# Fitting a nanobody to a Peptostreptococcus HicB antitoxin

A histidine on a helical face of the target sat where the nanobody's CDR1 and CDR3 met, touched by both loops. The target was a type II toxin-antitoxin system HicB family antitoxin from Peptostreptococcus, possibly just one domain of it. All structures and binding effects here were computed, and nothing was measured.

Target sequence: MLNTPYAIAIKEVEGKYHVHIPDFDIATQVDDVDQAIKMGKHMTQIMMAHYREEGKNLPEPFSTDIKVGDYDAVFSI

Starting nanobody: QVQLAESGGGLVQPGGSLRLSCSASGGTSLPDYVGWYRQAPGKQRELVASIFDVTRVYTNYADSVKGRFTISRDNVEKRVYLEMNNLKPEDTAVYYCNAKDPDGEYWGQGTQVTVSS

Here is the predicted structure of the unmutated complex.
């Protein structure tokens, strides 16, 4: 399956995992790294479905504005 | 293992109102995505309204229900509501609750809404 163009960025702070998807401007926090990865994928998929359900074009990705050094992991699905 | 149960369907006259409820059980929290879909006989299931609650709340409504239907959620009671006002015969359908979380997608068994003069 081809990866989406939308970055999922994760940062650990004091045992919590902040999950950010900048192209959709959404974020959350979970206690476990495996859950952070799952949540990032889930949120990306839901936001993509949200646009399709509204009949809107998916947003143009701007992940190149993300400074990878601000995060512990950056990936896409 | 989230399990969903719909309630609040019934028979109502045109112009009337109903409030559907979707209860989630079997999980620690209400899934962050919940949608109401409906299916009339001979038609494809269609999205009516959805709510996605993470950092902020995102809602969607089908054009045919905007201004008449309102989706909301109660994280404490683990319920999602669809308030349906100014009901029309074309709103007649089975209404399904759908939920999604990182572990899966879940559907209720549906509740019948009939709008008949």
């Amino acid at each position: 399956m081809l990866n989406t163009p939308y970055a999922i960025a994760i940062k650990e702070v004091e045992g919590k995992y902040h999950v950010h998807i900048p192209d959709f401007d959404i974020a959350t926090q979970v206690d476990d790294v495996d859950q952070a990865i799952k949540m990032g994928k889930h949120m990306t998929q839901i936001m993509m479905a949200h646009y399709r359900e509204e009949g809107k074009n998916l947003p143009e990705p701007f992940s190149t504005d993300i400074k990878v050094g601000d995060y512990d992991a950056v990936f896409s699905i | 293992q989230v399990q969903l149960a719909e309630s609040g369907g019934g028979l109502v006259q045109p112009g009337g109102s109903l409030r559907l409820s979707c209860s989630a059980s079997g999980g620690t929290s209400l899934p962050d995505y919940v949608g109401w879909y409906r299916q009339a006989p001979g038609k494809q299931r269609e999205l009516v309204a959805s709510i996605f609650d993470v950092t902020r709340v995102y809602t969607n409504y089908a054009d045919s229900v905007k201004g008449r239907f309102t989706i909301s959620r109660d994280n404490v009671e683990k319920r999602v509501y669809l308030e349906m006002n100014n009901l029309k015969p074309e709103d007649t359908a089975v209404y399904y609750c759908n939920a999604k979380d990182p572990d899966g997608e879940y559907w209720g068994q549906g509740t019948q809404v009939t709008v008949s003069s």

That histidine was H42, numbering each chain sequentially rather than by an antibody scheme. Every mutation was in the binder, and each step began from the template, meaning the best design so far.

## The helical face and its neighbouring strand

In step 1, F52Y was predicted to weaken binding. F52 in CDR2 had rested against target M43, I46 and M47, whereas the variant could not be placed reliably. The added hydroxyl may have been costly to bury in this greasy patch.

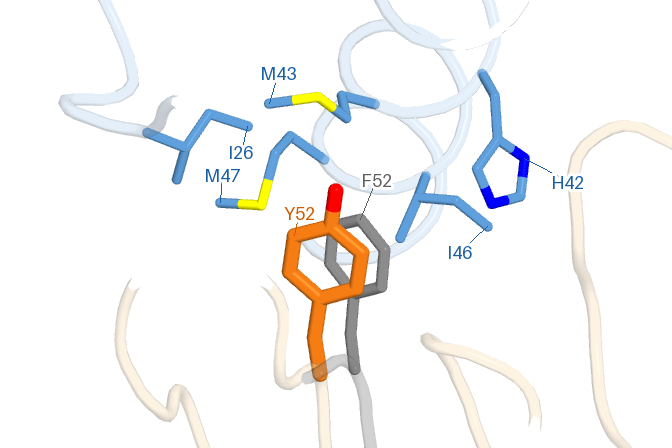
F52Y near target I26, H42, M43, I46 and M47, with the old side chain gray, the new one orange and the target's residues blue. The close-ups each come from a single predicted structure, whose polar contacts are dashed; the discussion ignores those that don't recur across predictions.

Step 2, T55I/P102I, likely made a far poorer binder than the template. T55 in CDR2 had hydrogen-bonded to the target's A27 backbone, and P102 in CDR3 had lain against target K38, M39 and H42. No dependable pose emerged, and losing either the hydroxyl or the rigid ring could have mattered.

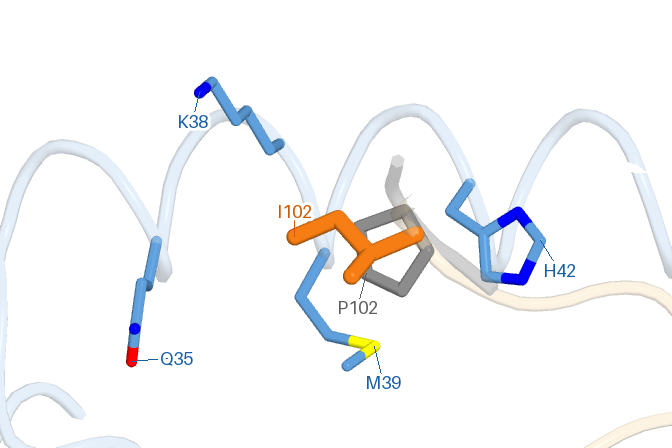
P102I beside target Q35, K38, M39 and H42.

With D32Y/Y33L in step 3, the modelled binder held the target less firmly. In CDR1, D32 had hydrogen-bonded to target H42 while Y33 covered target I46. The new arrangement was uncertain, but tyrosine may have been too bulky beside the histidine, or leucine a poor substitute for the ring.

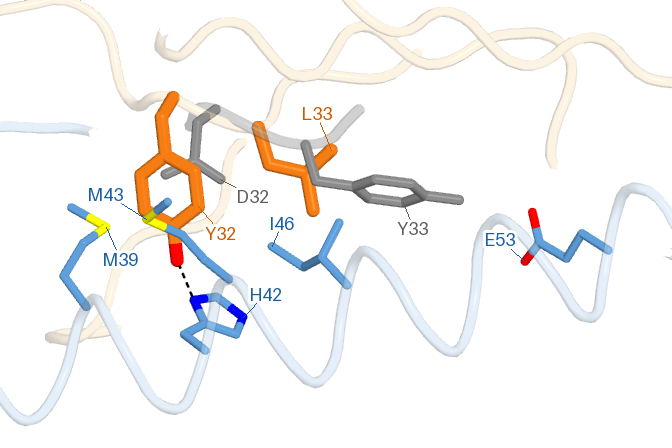
D32Y/Y33L near target M39, H42, M43, I46 and E53.

The model said T55G, step 4, weakened the interface. Glycine has no side chain to offer the backbone of target A27 and makes loops more flexible. Either could explain the result, though no trustworthy pose showed which.

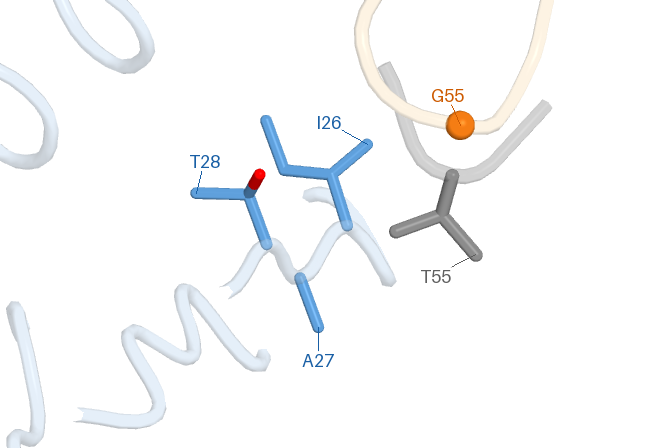
T55G beside target I26, A27 and T28.

In step 5, D32T/P102E was predicted to weaken binding greatly. Both original residues had touched target H42, and the variant's placement was unclear. Glutamate might in principle pair with target K38, but any such attraction apparently failed to compensate.

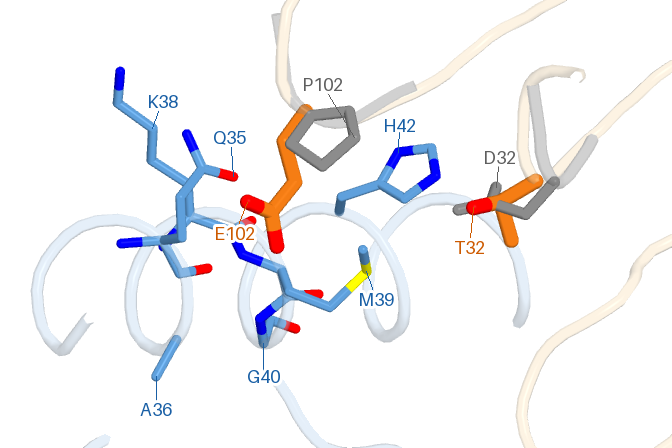
D32T/P102E laid onto the template's pose, near target K38, M39 and H42.

Step 6, S50P/P102V, likely gave a poorer binder. S50 in CDR2 had only grazed target E53, but proline removes a backbone NH and could have distorted the local fold. Valine also replaced the ring lying on target K38, M39 and H42. The resulting complex was too uncertain to interpret.

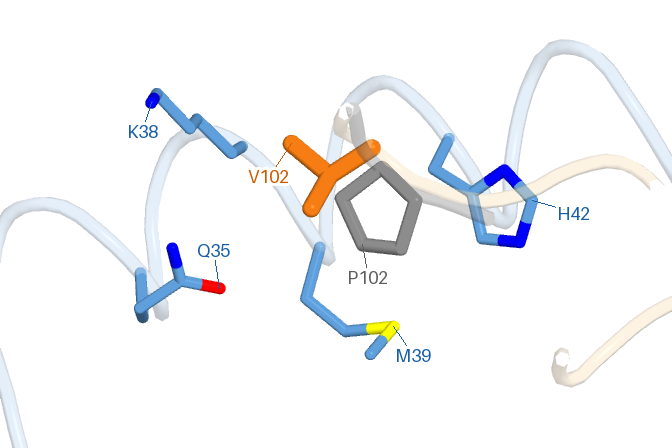
P102V laid onto the template's pose, near target K38, M39 and H42.

With F52S/T55Y/P102Y in step 7, the binder was expected to grip less firmly. Serine took away most of the side chain covering target M43, I46 and M47, while bulky tyrosines replaced compact residues beside target A27 and H42. A cavity and crowding were both plausible, with no reliable structure to check.

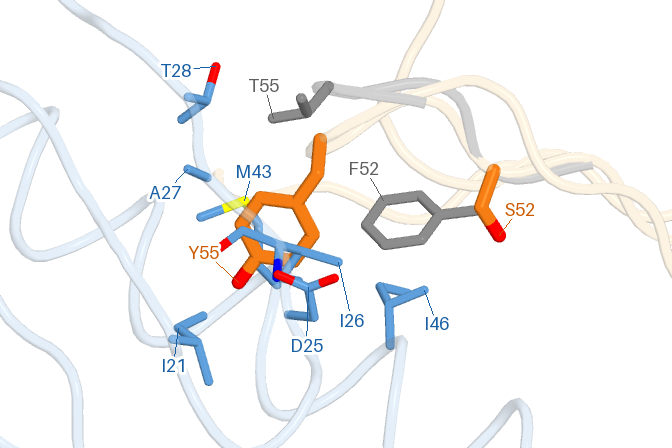
F52S/T55Y laid onto the template's pose, near target I26, A27, M43 and I46.

According to the model, V54G/T55N in step 8 weakened the interface. V54 in CDR2 had touched target M43, next to the bond from T55 to target A27. The new contacts were unresolved. Asparagine can still hydrogen-bond, so the missing valine was a reasonable suspect, though it was not tested alone.

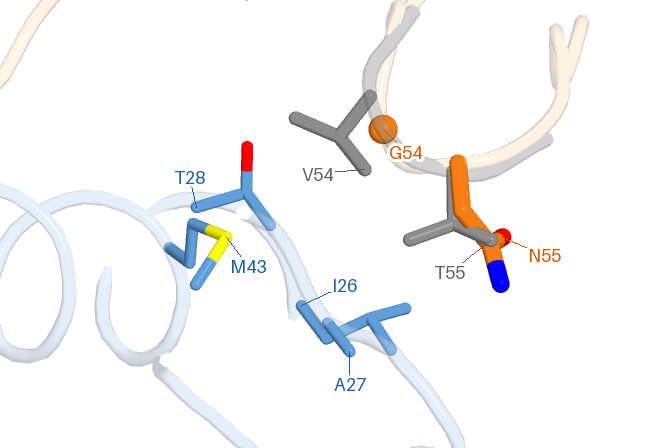
V54G/T55N laid onto the template's pose, near target I26, A27, T28 and M43.

In step 9, P102S was predicted to weaken binding. This isolated the proline facing target K38, M39 and H42, although serine's own contacts could not be established. Proline's nonpolar ring and constrained backbone probably both suited that surface.

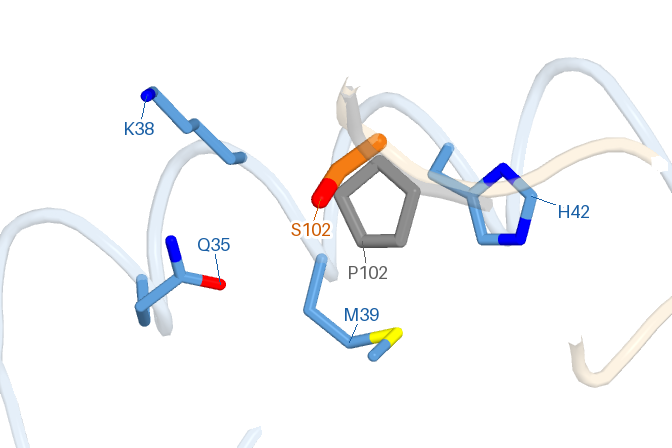
P102S laid onto the template's pose, near target K38, M39 and H42.

Step 10, F52L, likely produced a poorer binder than the template. Leucine kept the hydrophobic character that had matched target M43, I46 and M47, yet gave no convincing pose. Shape presumably mattered as well as greasiness.

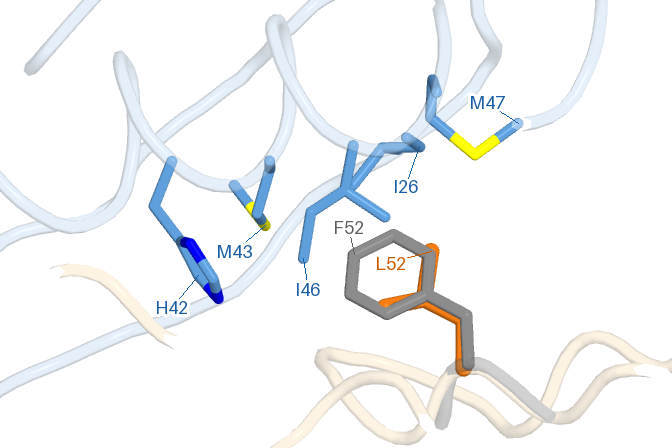
F52L near target I26, H42, M43, I46 and M47.

With V54I/T55I/P102G in step 11, the computed hold was far weaker. The original residues had met target M43, A27 and the K38/M39/H42 patch, respectively. The variant, which could not be positioned with confidence, lacked both a polar group at 55 and the proline, so it said little about V54I itself.

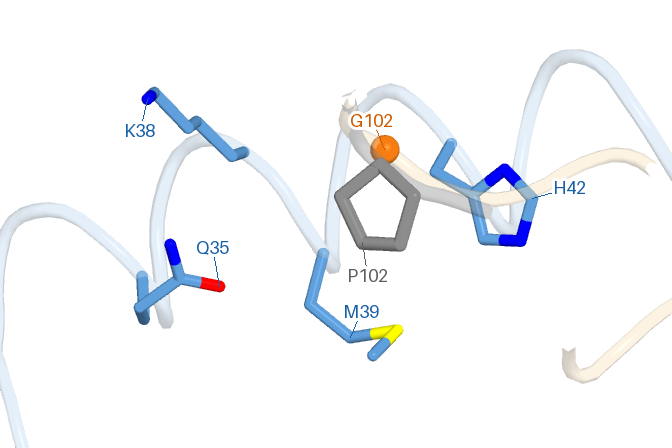
P102G laid onto the template's pose, near target K38, M39 and H42.

## CDR3 charges and the CDR2 flank

The model said D32N/D101S/D103N, step 12, weakened the interface. D32 had bonded to target H42, D101 had brushed it, and D103 had formed a salt bridge with target K38. Neutral N103 could not preserve that charge pair, a plausible cause, but the mutations came together and the geometry was uncertain.

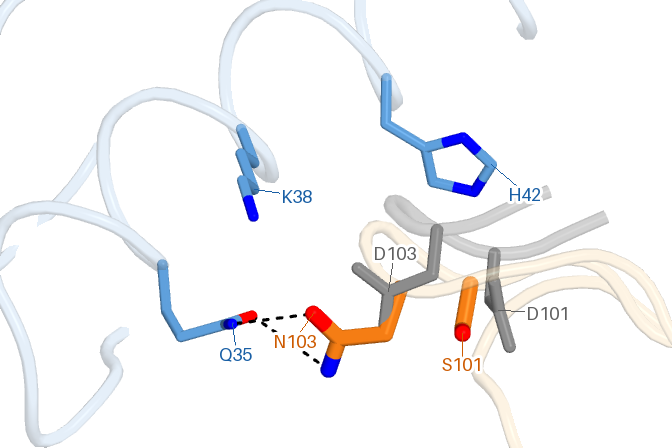
D101S/D103N near target Q35, K38 and H42.

In step 13, T55N/K100R was predicted to strengthen binding, and it replaced the starting design as the template. N55 rested against target A27 in place of threonine's hydrogen bond. In CDR3, K100 had only skimmed target H42 and I46, whereas R100 lay against I46 and formed a salt bridge with target E53. Binder F52 also reached target I26. Arginine's longer reach may have helped, but neither mutation was isolated.

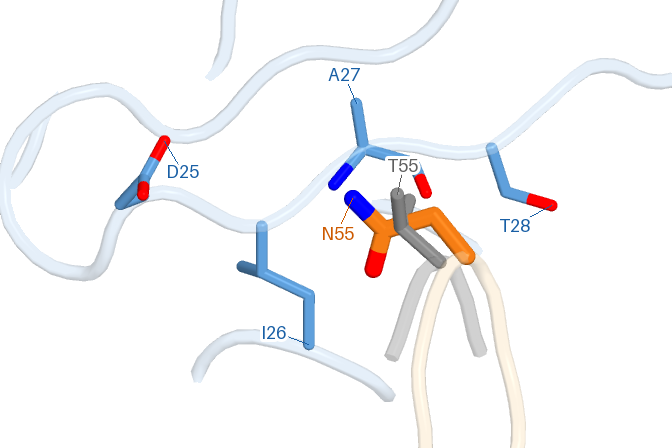
T55N beside target D25, I26, A27 and T28.

Step 14, Y58F, likely made a better binder and was carried forward. In the template, this CDR2 tyrosine had touched target I26 and M47; phenylalanine kept both and added target H50. Binder R56 gained hydrogen bonds to the target's F24 and D25 backbone and a salt bridge with D25, while binder F52 lost target I26. Removing the hydroxyl perhaps let the loop settle differently.

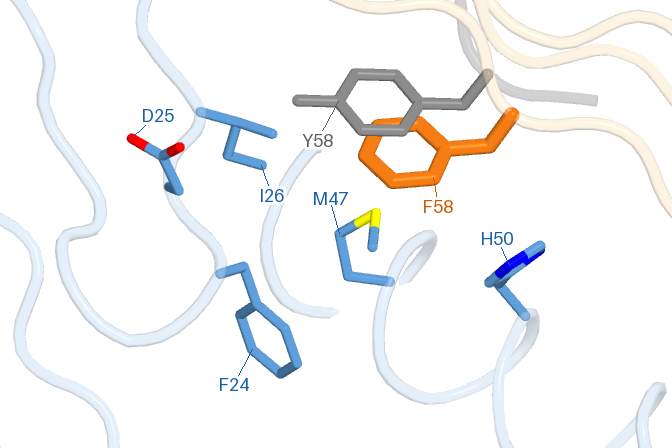
Y58F near target F24, D25, I26, M47 and H50.

## The hydrophobic centre and its acidic rim

With F52M in step 15, the modelled binder held on less firmly. Methionine kept target I46 and reached H50, but gave up M43 and M47. Binder V54 and F58 also lost target I26, and N55 lost its packing against target A27. Binder Y33 and S50 gained hydrogen bonds to target E53, apparently too little to offset the looser packing.

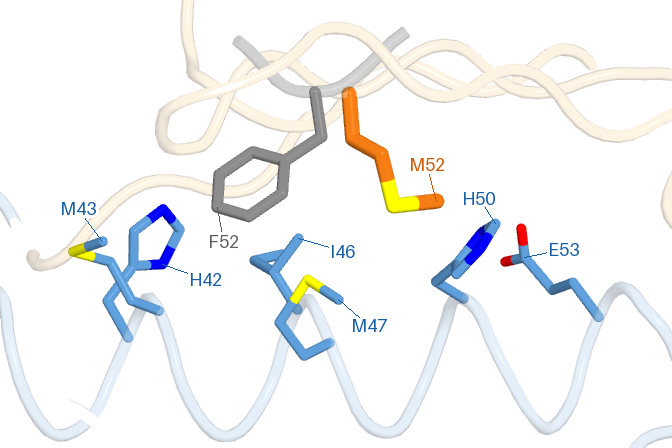
F52M near target M43, I46, M47, H50 and E53.

By the model's account, N55D/F58Y/R100H in step 16 weakened the interface severely. In the template, N55 had touched target I26 and A27 and bonded to the A27 backbone, F58 had covered target I26, M47 and H50, and R100 had retained only target I46. No credible pose emerged. Restoring the hydroxyl at 58 undid a favourable change, and aspartate may have been repelled by target D25.

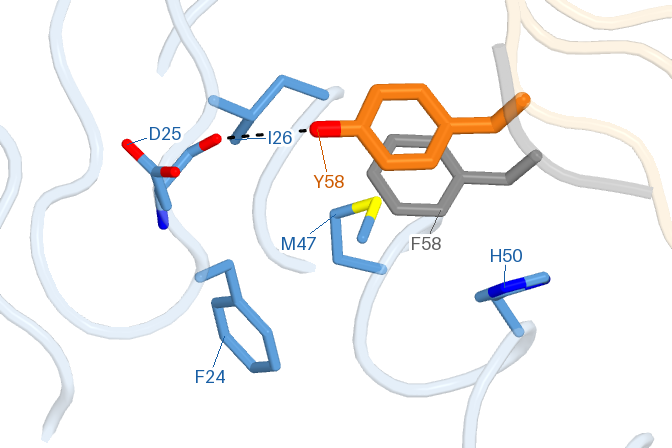
F58Y near target F24, D25, I26, M47 and H50.

In step 17, D32N/F52I/V54I was predicted to strengthen binding and became the template. N32 kept the hydrogen bond to target H42, suggesting that it needed no charge. I52 retained target I46 and M47 and exchanged M43 for H50, while I54 stayed on target M43 but lost I26. Binder Y33 and S50 gained hydrogen bonds to target E53 as binder N60 lost its own. Branched isoleucine may have fitted where leucine and methionine had not, though the credit belonged to the whole trio.

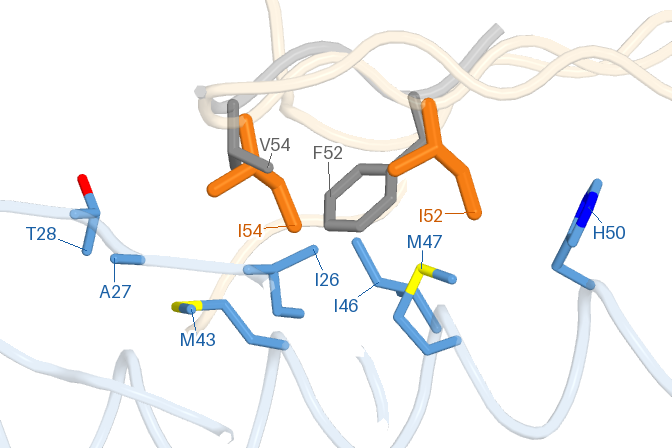
F52I/V54I near target I26, M43, I46, M47 and H50.

Step 18, T59Q, likely gave a poorer binder than the template. This CDR2 threonine had only grazed target H50, and glutamine made similarly marginal contact with target H50 and E54. The contacts did not explain the loss.

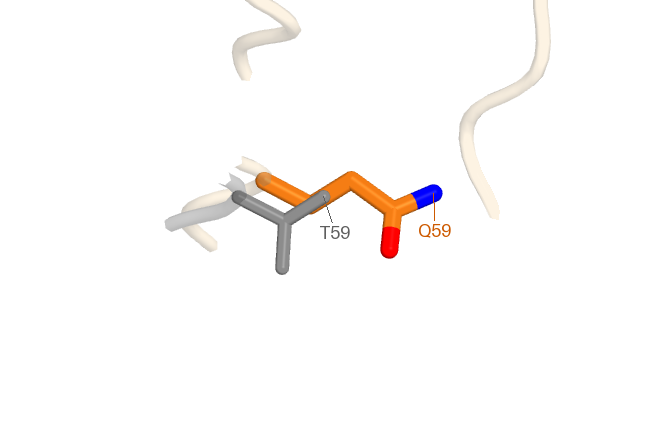
T59Q, with no target residue close enough to be drawn.

With S50T/I52T/R100K in step 19, the predicted grip was far weaker. S50 had bonded to target E53 and I52 had covered target I46, M47 and H50, while R100 by then made only glancing contacts. The variant had no dependable placement, but a smaller, polar threonine in the hydrophobic centre was a plausible culprit.

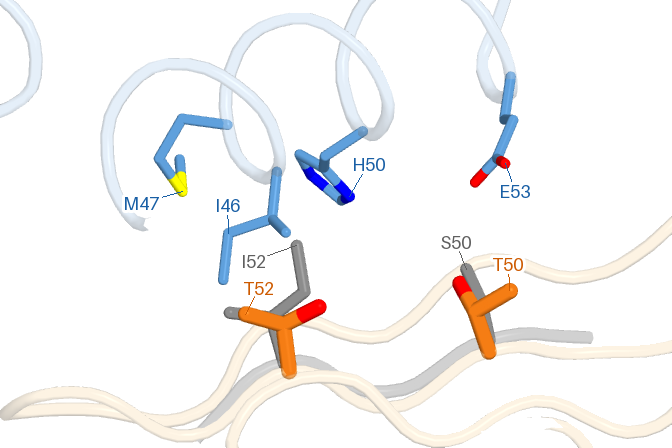
S50T/I52T near target I46, M47, H50 and E53.

## The whole interface

The best design came from step 17 and carried D32N/F52I/V54I/T55N/Y58F/K100R. It was predicted to bind far better than the start, with moderate confidence in its modelled interface.

Final nanobody: QVQLAESGGGLVQPGGSLRLSCSASGGTSLPNYVGWYRQAPGKQRELVASIIDINRVFTNYADSVKGRFTISRDNVEKRVYLEMNNLKPEDTAVYYCNARDPDGEYWGQGTQVTVSS

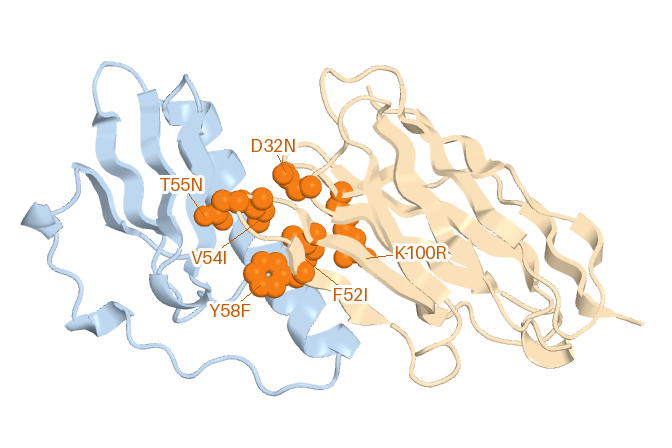
The final complex, with the target pale blue, the binder pale orange and side chains that differ from the start as orange spheres.

The predictions favoured a hydrophobic CDR2 centre, with binder I52, I54 and F58 covering target I26, M43, I46, M47 and H50. Position 52 was selective: tyrosine, leucine and methionine each fared worse than phenylalanine, and isoleucine was tested only in combination.

Around that centre, they favoured polar partners: binder N55 and R56 for the target backbone and D25, aspartate or asparagine at 32 for target H42, and the hydroxyls of binder Y33, Y37 and S50 for target E53. In CDR3, they favoured P102 against the helix and acidic D103 beside target K38. R100 belonged to an improving pair, although its salt bridge did not persist.

They argued against replacing P102, putting glycine at 55 or glutamine at 59, and restoring the hydroxyl at 58. Less directly, combined mutations counted against small polar residues at 52, glycine at 54 and neutralising D103.